The site on this GIY-YIG domain-containing protein from Motiliproteus posed a mixed chemical problem for a nanobody. A strand offered backbone groups that needed hydrogen-bond partners, neighbouring helices offered greasy side chains, and an adjoining loop was largely polar. All structures and binding effects described here were computed, not measured.

Target sequence: MKTASSKQSSTSLWYLYIIETAKGRLYTGITTNVQRRFMEHSKGKGAKYFRLDSPKQVIYQCEFPDRSSATKEEIRIKSLSRGQKLLLVKNSDVNISNR

Starting nanobody: QVQLQESGGGLVAAGGSLRLSCAASGNTYFLNTMGWYRQAPGKERELVASITIFGGTEYADSVKGRFTISRDNAKNTVYLAMASLKPEDTAVYYCAAKEPPVRRGGILIYPKYVYWGQGTQVTVSS

Predicted structure:
Amino acid sequence: MKTASSKQSSTSLWYLYIIETAKGRLYTGITTNVQRRFMEHSKGKGAKYFRLDSPKQVIYQCEFPDRSSATKEEIRIKSLSRGQKLLLVKNSDVNISNR
Amino acid sequence: QVQLQESGGGLVAAGGSLRLSCAASGNTYFLNTMGWYRQAPGKERELVASITIFGGTEYADSVKGRFTISRDNAKNTVYLAMASLKPEDTAVYYCAAKEPPVRRGGILIYPKYVYWGQGTQVTVSS
């Protein structure tokens, strides 16, 4: 999954994201723009994973300075069980007063 | 682009009840925690209640036991049931919503409420 020009740039932030699907499955991916990538998945221009199970909700994102570091976390998260992924997401979902 | 629309405010006698609704439209697939804030004249806006996409709730101490927040994901709507209302609850009530939290290098970047409704007036007469 190569994005943007042929350059590796430390100024291009990368995001790991988790999408909950209509059937309740959890999809992990990386991108430079999570909203754009979600729309690509929704329109059938993204991962084949969504062909029979449409994307429903972005439930998690994690920012990285480059693609390599995002890829390492993607590999790690894809090895987690569903329960471990949900715990990760819940631990990121904090209730904070507007500061 | 997310729009939040509150409804259900009004005038009610002390001890009475109201139910606020907040309907979200637009890119709701990118919403996470939603909440209610209120602002009385001359006071700072304060959190009243919030609810996560998994149903976890938090309340201001001043409303615990009297207010209940709930969420209908199918309608993209959050509710605030207010009971045992007091004159001190008089305020403009705002619906607010966050995007998913962002974590960088083990540091949680605290997400801010980025979407706000126009507000609905709740007035509790003594």

Numbering runs sequentially along each chain rather than following an antibody scheme, and residues are the nanobody's unless marked as the target's. In the starting model, CDR1 and CDR3 hydrogen-bonded along the target strand from Q57 to E63, while CDR2 reached target I59, V89 and the loop around D93. Each mutant was made from, and compared with, the best design so far, the incumbent.

## Mutant 1

L31->M + S50->V was predicted to be harmless, and the incumbent stayed. In CDR1, position 31 kept its bond to target Q57, which used the backbone and needed no particular side chain. In CDR2, valine lost serine's hydrogen bond to target N95 at no evident net cost.

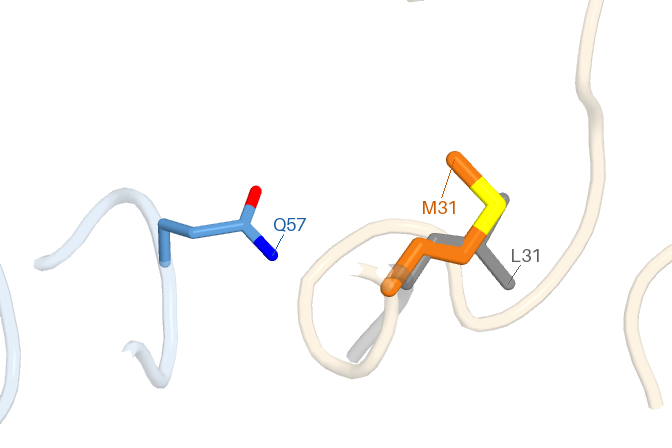
L31->M beside target Q57, with the old side chain gray, the new one orange and target residues blue. Here and below, any dashes link polar atoms that lie close in one sampled model; a bond that most other predictions lack is treated as absent in the text.

## Mutant 2

I53->D + L108->F was predicted to be harmful. I53 had packed on target I59, while L108 in CDR3 had grazed target S92. The mutant could not be placed reliably; putting a carboxylate against a hydrophobic side chain was one plausible cause.

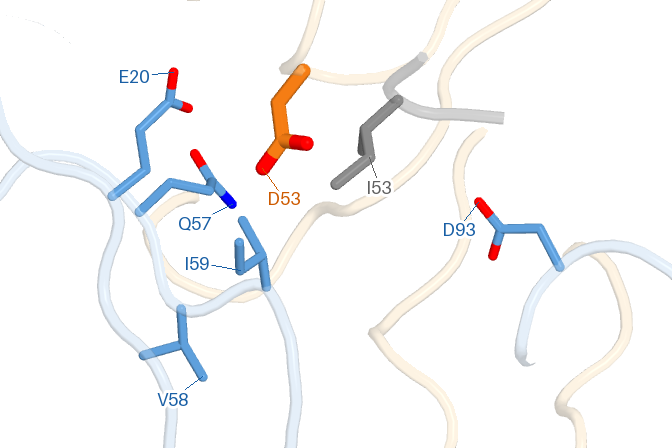
I53->D with target Q57, I59 and D93.

## Mutant 3

For T33->L + G105->R, the prediction was harmful. T33 had only brushed the target loop from D93 to N95, and G105 target E63. No dependable binding mode emerged, which such light contacts did not explain.

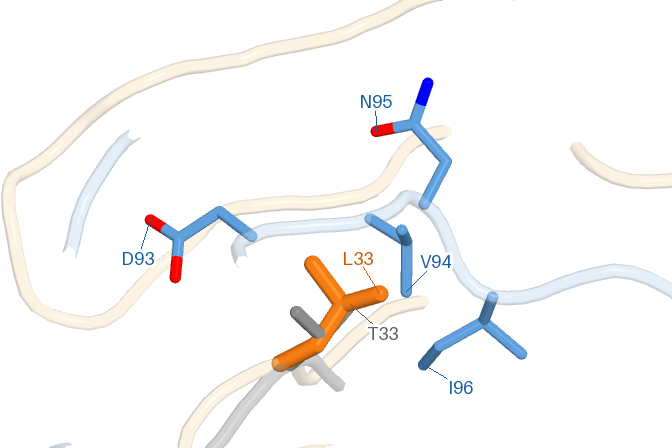
T33->L with target D93, V94 and N95.

## Mutant 4

F30->N + L31->Y also came out as harmful in the prediction. F30 had nestled among target V34, Q35, V58 and Q61, a partly nonpolar surface that asparagine would probably cover poorly. With the mutant's placement uncertain, the fate of the backbone bond from position 31 to target Q57 was unknown.

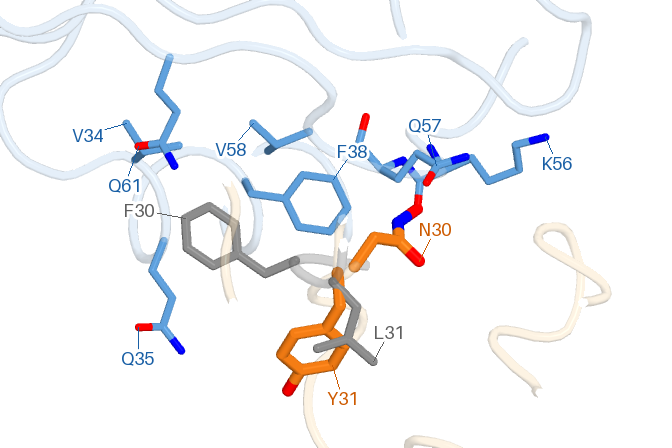
F30->N + L31->Y with target V34, Q35, Q57 and V58.

## Mutant 5

Y29->L + G105->R was predicted to be harmful and left no convincing complex. Y29 had lain against target F38 and M39 while its backbone bonded to target Q57 and V58. Losing the ring may have mattered, but G105->R, shared with mutant 3, was also suspect.

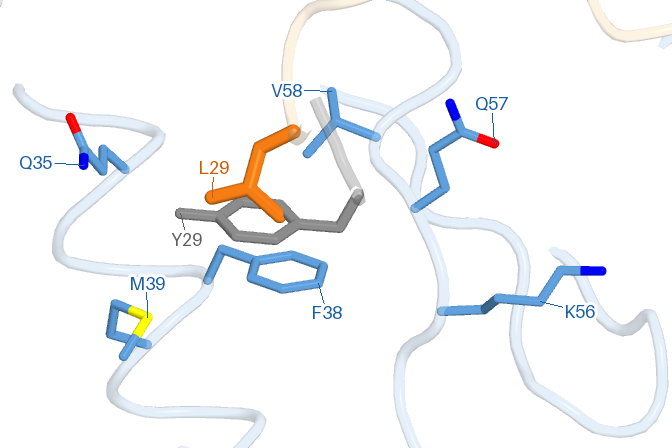
Y29->L with target F38, M39, Q57 and V58.

## Mutant 6

N27->D + I53->L was predicted to be helpful and became the incumbent. Position 27 still just skimmed target Q35. L53 kept target I59, added packing on target Q57 and made a backbone hydrogen bond to target D93. F54 also gained contacts with target I59 and D93, and R103 a bond to target S92. A better-seated CDR2 seemed the likely explanation, although neither mutation was tested alone.

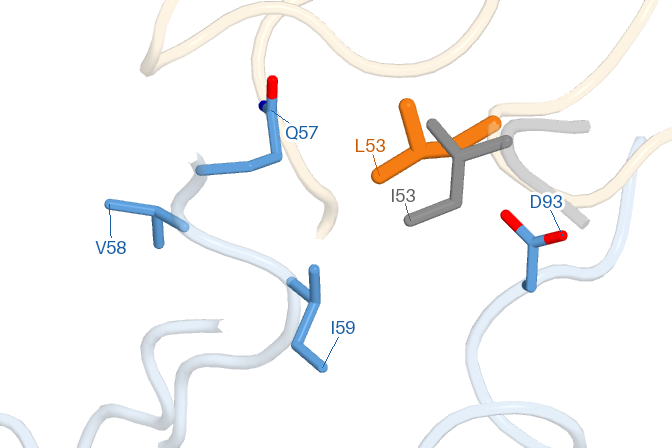
I53->L with target Q57, I59 and D93.

## Mutant 7

Y29->E + P100->R was predicted to be severely harmful. Charges replaced both the ring on target F38 and M39 and the CDR3 proline that packed against and bonded to target Q61. Either might have upset binding along the strand, and no credible arrangement was found.

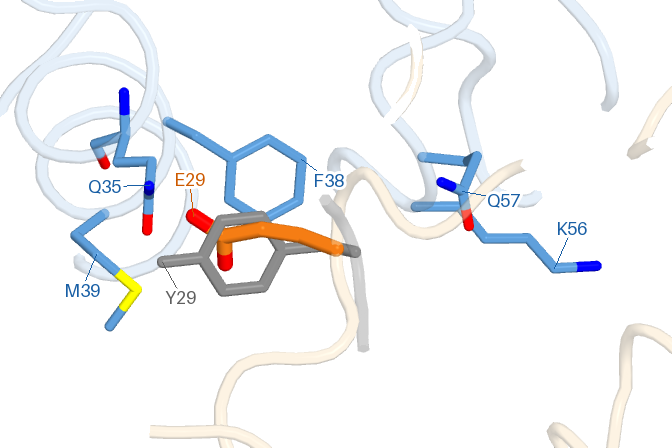
Y29->E, laid onto the incumbent's pose, with target F38 and M39.

## Mutant 8

The prediction for R103->Y + R104->N was also very harmful. R103 had paired backbone to backbone with target Q61 and E63 and hydrogen-bonded to target Y60 and S92, while R104 had formed a salt bridge with target E63. Neutral asparagine could not replace that charge pair, though the mutant's uncertain placement left the cause open.

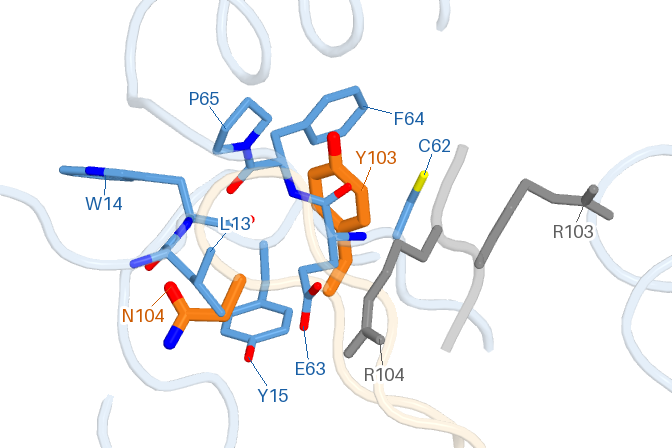
R103->Y + R104->N, laid onto the incumbent's pose, with target Y15, C62 and E63.

## Mutant 9

T28->A + L108->I was predicted to be harmful. Position 28 remained marginal to target Q57, but I108 only grazed target S92, where leucine had packed. V102 also lost target Y15, and R103 its bond to target S92, suggesting that the altered branching unsettled CDR3.

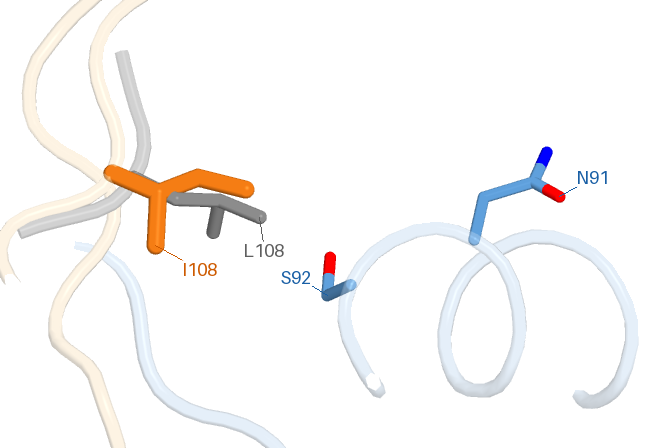
L108->I with target N91 and S92.

## Mutant 10

F30->M + R103->Y + Y113->T was predicted to be strongly harmful, with no trustworthy pose. It removed the ring against target V34 and V58, altered a residue paired with the target strand, and changed a faint contact with target N98. R103->Y recurred from mutant 8, hinting that a bulky ring fitted badly there.

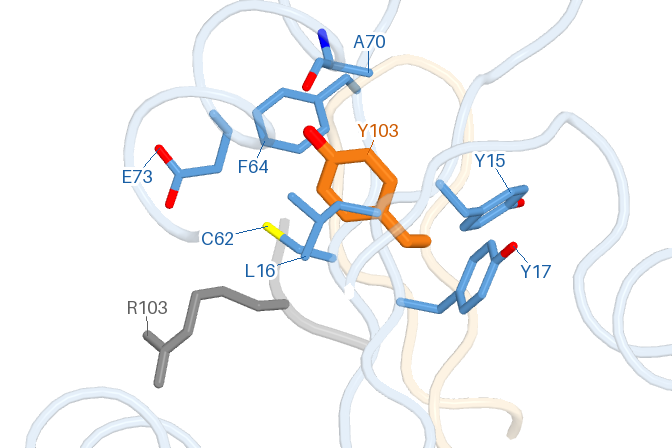
R103->Y, laid onto the incumbent's pose, with target Y15, Y17 and C62.

## Mutant 11

P100->Y + Y110->F was predicted to be harmful. Y100 packed on target I59, Y60 and S92 and bonded to the backbone of target I59 and V89, but gave up proline's backbone bond to target Q61. F110 stayed on target V94 and I96 but lacked the hydroxyl that had bonded to the former's backbone. The new contacts apparently did not repay those losses.

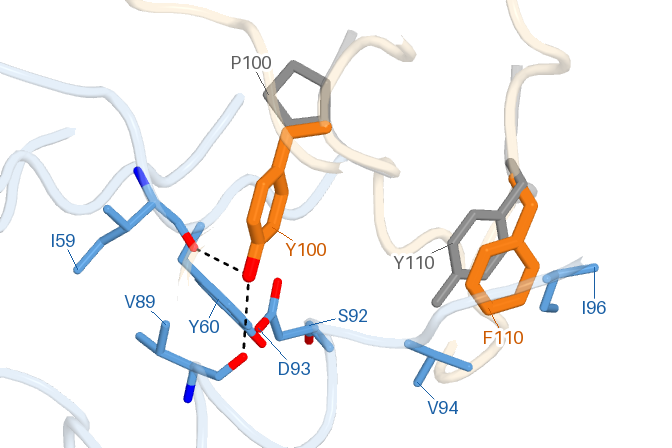
P100->Y + Y110->F with target I59, Y60, V94 and I96.

## Mutant 12

Y29->A + N32->K + T57->S was predicted to be very harmful. A29 kept its backbone bonds and target F38 but lost target Q35 and M39, and F30 shifted from target Q61 toward F38. Positions 32 and 57 were peripheral before and after, so the missing ring was the likeliest cause.

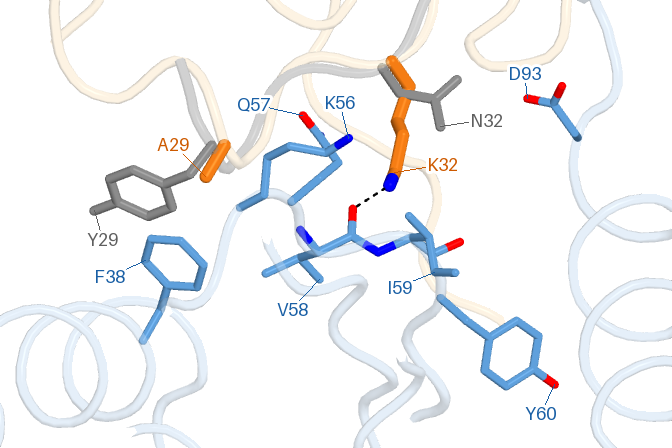
Y29->A + N32->K with target F38, V58, I59 and D93.

## Mutant 13

With P100->L + Y110->E the prediction was helpful, and this mutant took over as incumbent. L100 retained the backbone bond to target Q61 and spread its packing across target V58, I59, Y60 and Q61. E110 gave up tyrosine's contacts with target V94 and I96. Leucine therefore probably supplied the gain, covering the strand's nonpolar surface while preserving the bond that Y100 had lost.

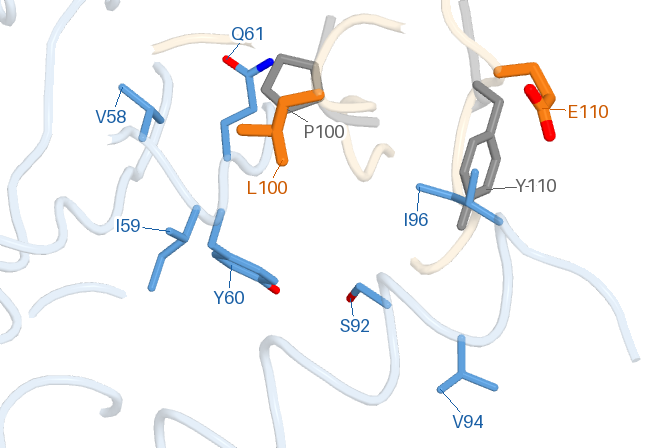
P100->L + Y110->E with target V58, I59, Y60, Q61 and I96.

## Mutant 14

T28->M + F54->G + V102->W was predicted to be severely harmful and could not be positioned with confidence. T28 had been peripheral, but glycine removed the ring on target I59, V89 and D93. Tryptophan may also have crowded valine's place among target Y15, Q61 and E63.

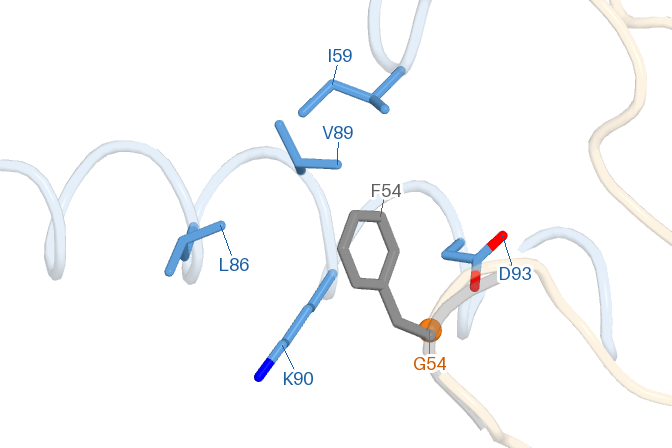
F54->G, laid onto the incumbent's pose, with target I59, V89 and D93.

## Mutant 15

L53->V + F54->W + L100->N was predicted to be harmful. W54 reached target L86 and K90 while leaving D93, but the shorter V53 lost target I59. N100 offered a hydrogen bond to target Q61 in place of leucine's broad packing. Lost hydrophobic cover seemed to outweigh anything the larger ring added.

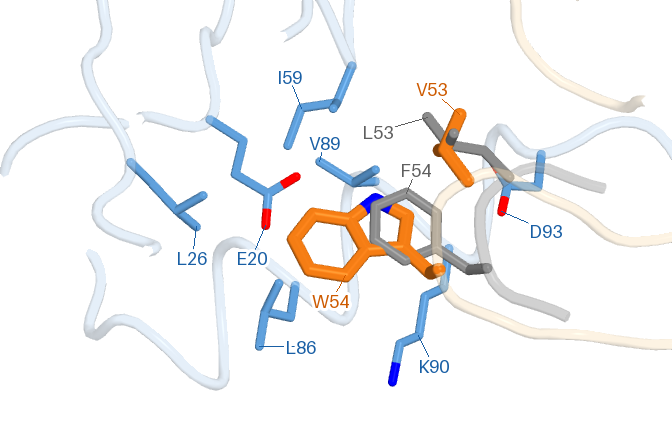
F54->W + L53->V with target I59, L86, V89 and K90.

## Mutant 16

For Y29->E + R103->V, the predicted effect was extremely harmful. The ring on target F38 and M39 went, along with the arginine that bonded to target S92. No reliable complex resulted, so the two effects could not be separated.

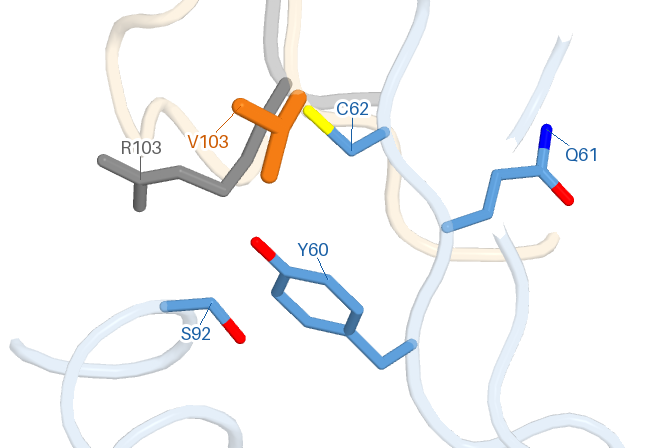
R103->V with target Y60, Q61, C62 and S92.

## Mutant 17

G56->R + R103->V + L108->P was predicted to be helpful and replaced the incumbent. V103 lost the bond to target S92 but kept packing on target Y60 and C62 and backbone pairing with target Q61 and E63, consistent with valine's preference for strands. P108 added target V94 to S92, and R56 lightly touched target K90, D93 and N95, where glycine had no steady contact. Credit could not be divided, but the tolerance of valine here cast suspicion on Y29->E in mutant 16.

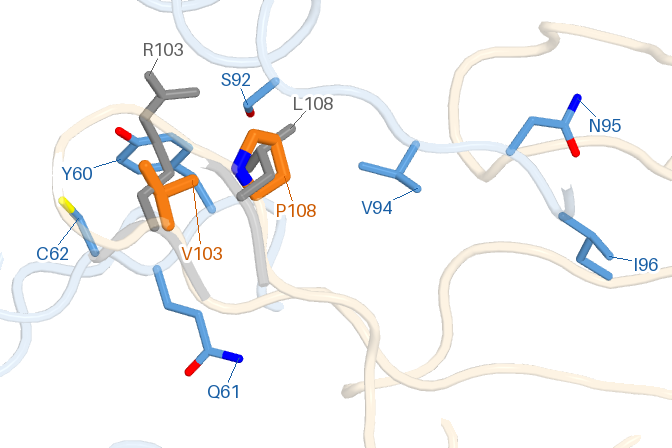
R103->V + L108->P with target Y60, C62, S92 and V94.

## Mutant 18

Y29->S + P101->K + V102->A was predicted to be strongly harmful. S29 kept its backbone bonds and added a bond to the backbone of target K56, but lost target M39. A102 lost target Y15 and E63, while position 101 stayed marginal. The smaller side chains probably left too much surface uncovered.

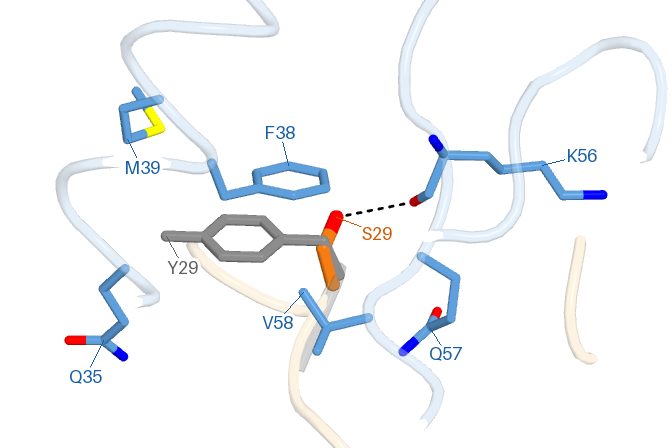
Y29->S with target F38, M39, K56 and V58.

## Mutant 19

Y29->E + F30->M was predicted to be harmful. E29 held the strand and hydrogen-bonded to target Q35 but lost target M39. M30 kept target V34 and V58 while losing Q35 and Q61. Again, a new polar bond did not appear to replace aromatic packing.

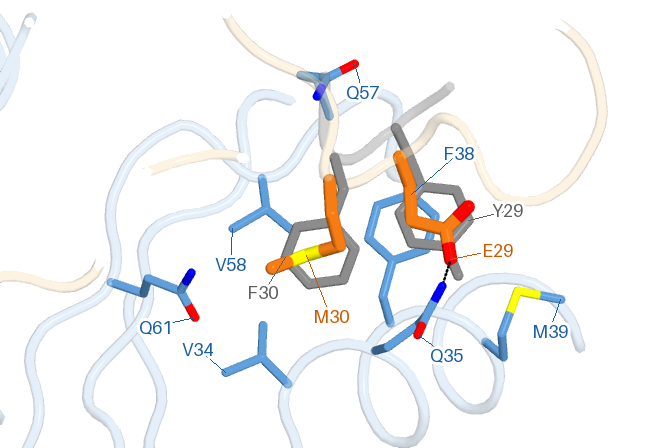
Y29->E + F30->M with target V34, Q35, F38 and M39.

## What the target wants

The best design was mutant 17, carrying N27->D + I53->L + G56->R + P100->L + R103->V + L108->P + Y110->E. It was predicted to be far better than the start, with a confidently modelled interface.

Final nanobody: QVQLQESGGGLVAAGGSLRLSCAASGDTYFLNTMGWYRQAPGKERELVASITLFGRTEYADSVKGRFTISRDNAKNTVYLAMASLKPEDTAVYYCAAKELPVVRGGIPIEPKYVYWGQGTQVTVSS

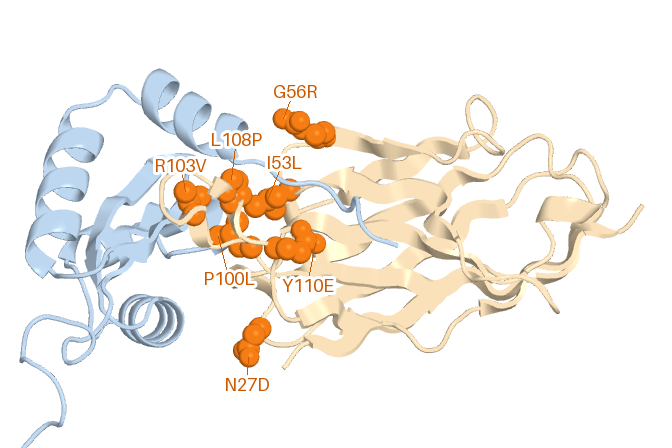
The final complex, with target pale blue, nanobody pale orange and side chains that differ from the start as orange spheres.

The predictions favored backbone hydrogen bonds from positions 29, 31, 100 and 103 to the target strand between Q57 and E63, surrounded by well-fitted hydrophobic side chains. They favored aromatic Y29 and F30 against the target helix bearing V34, F38 and M39, and L53 and F54 around target Q57, I59 and V89. In CDR3, the preferred set was leucine at 100, valine at 102 and 103, proline at 108, and R104 opposite target E63.

Since mutations came in groups, the cautions are inferences. The predictions disfavored losing the rings at 29, 30 or 54, small or charged residues at 53, polar or aromatic ones at 100, tyrosine at 103 and arginine at 105. Extra hydrogen bonds did not appear to compensate for lost packing along the strand and helix.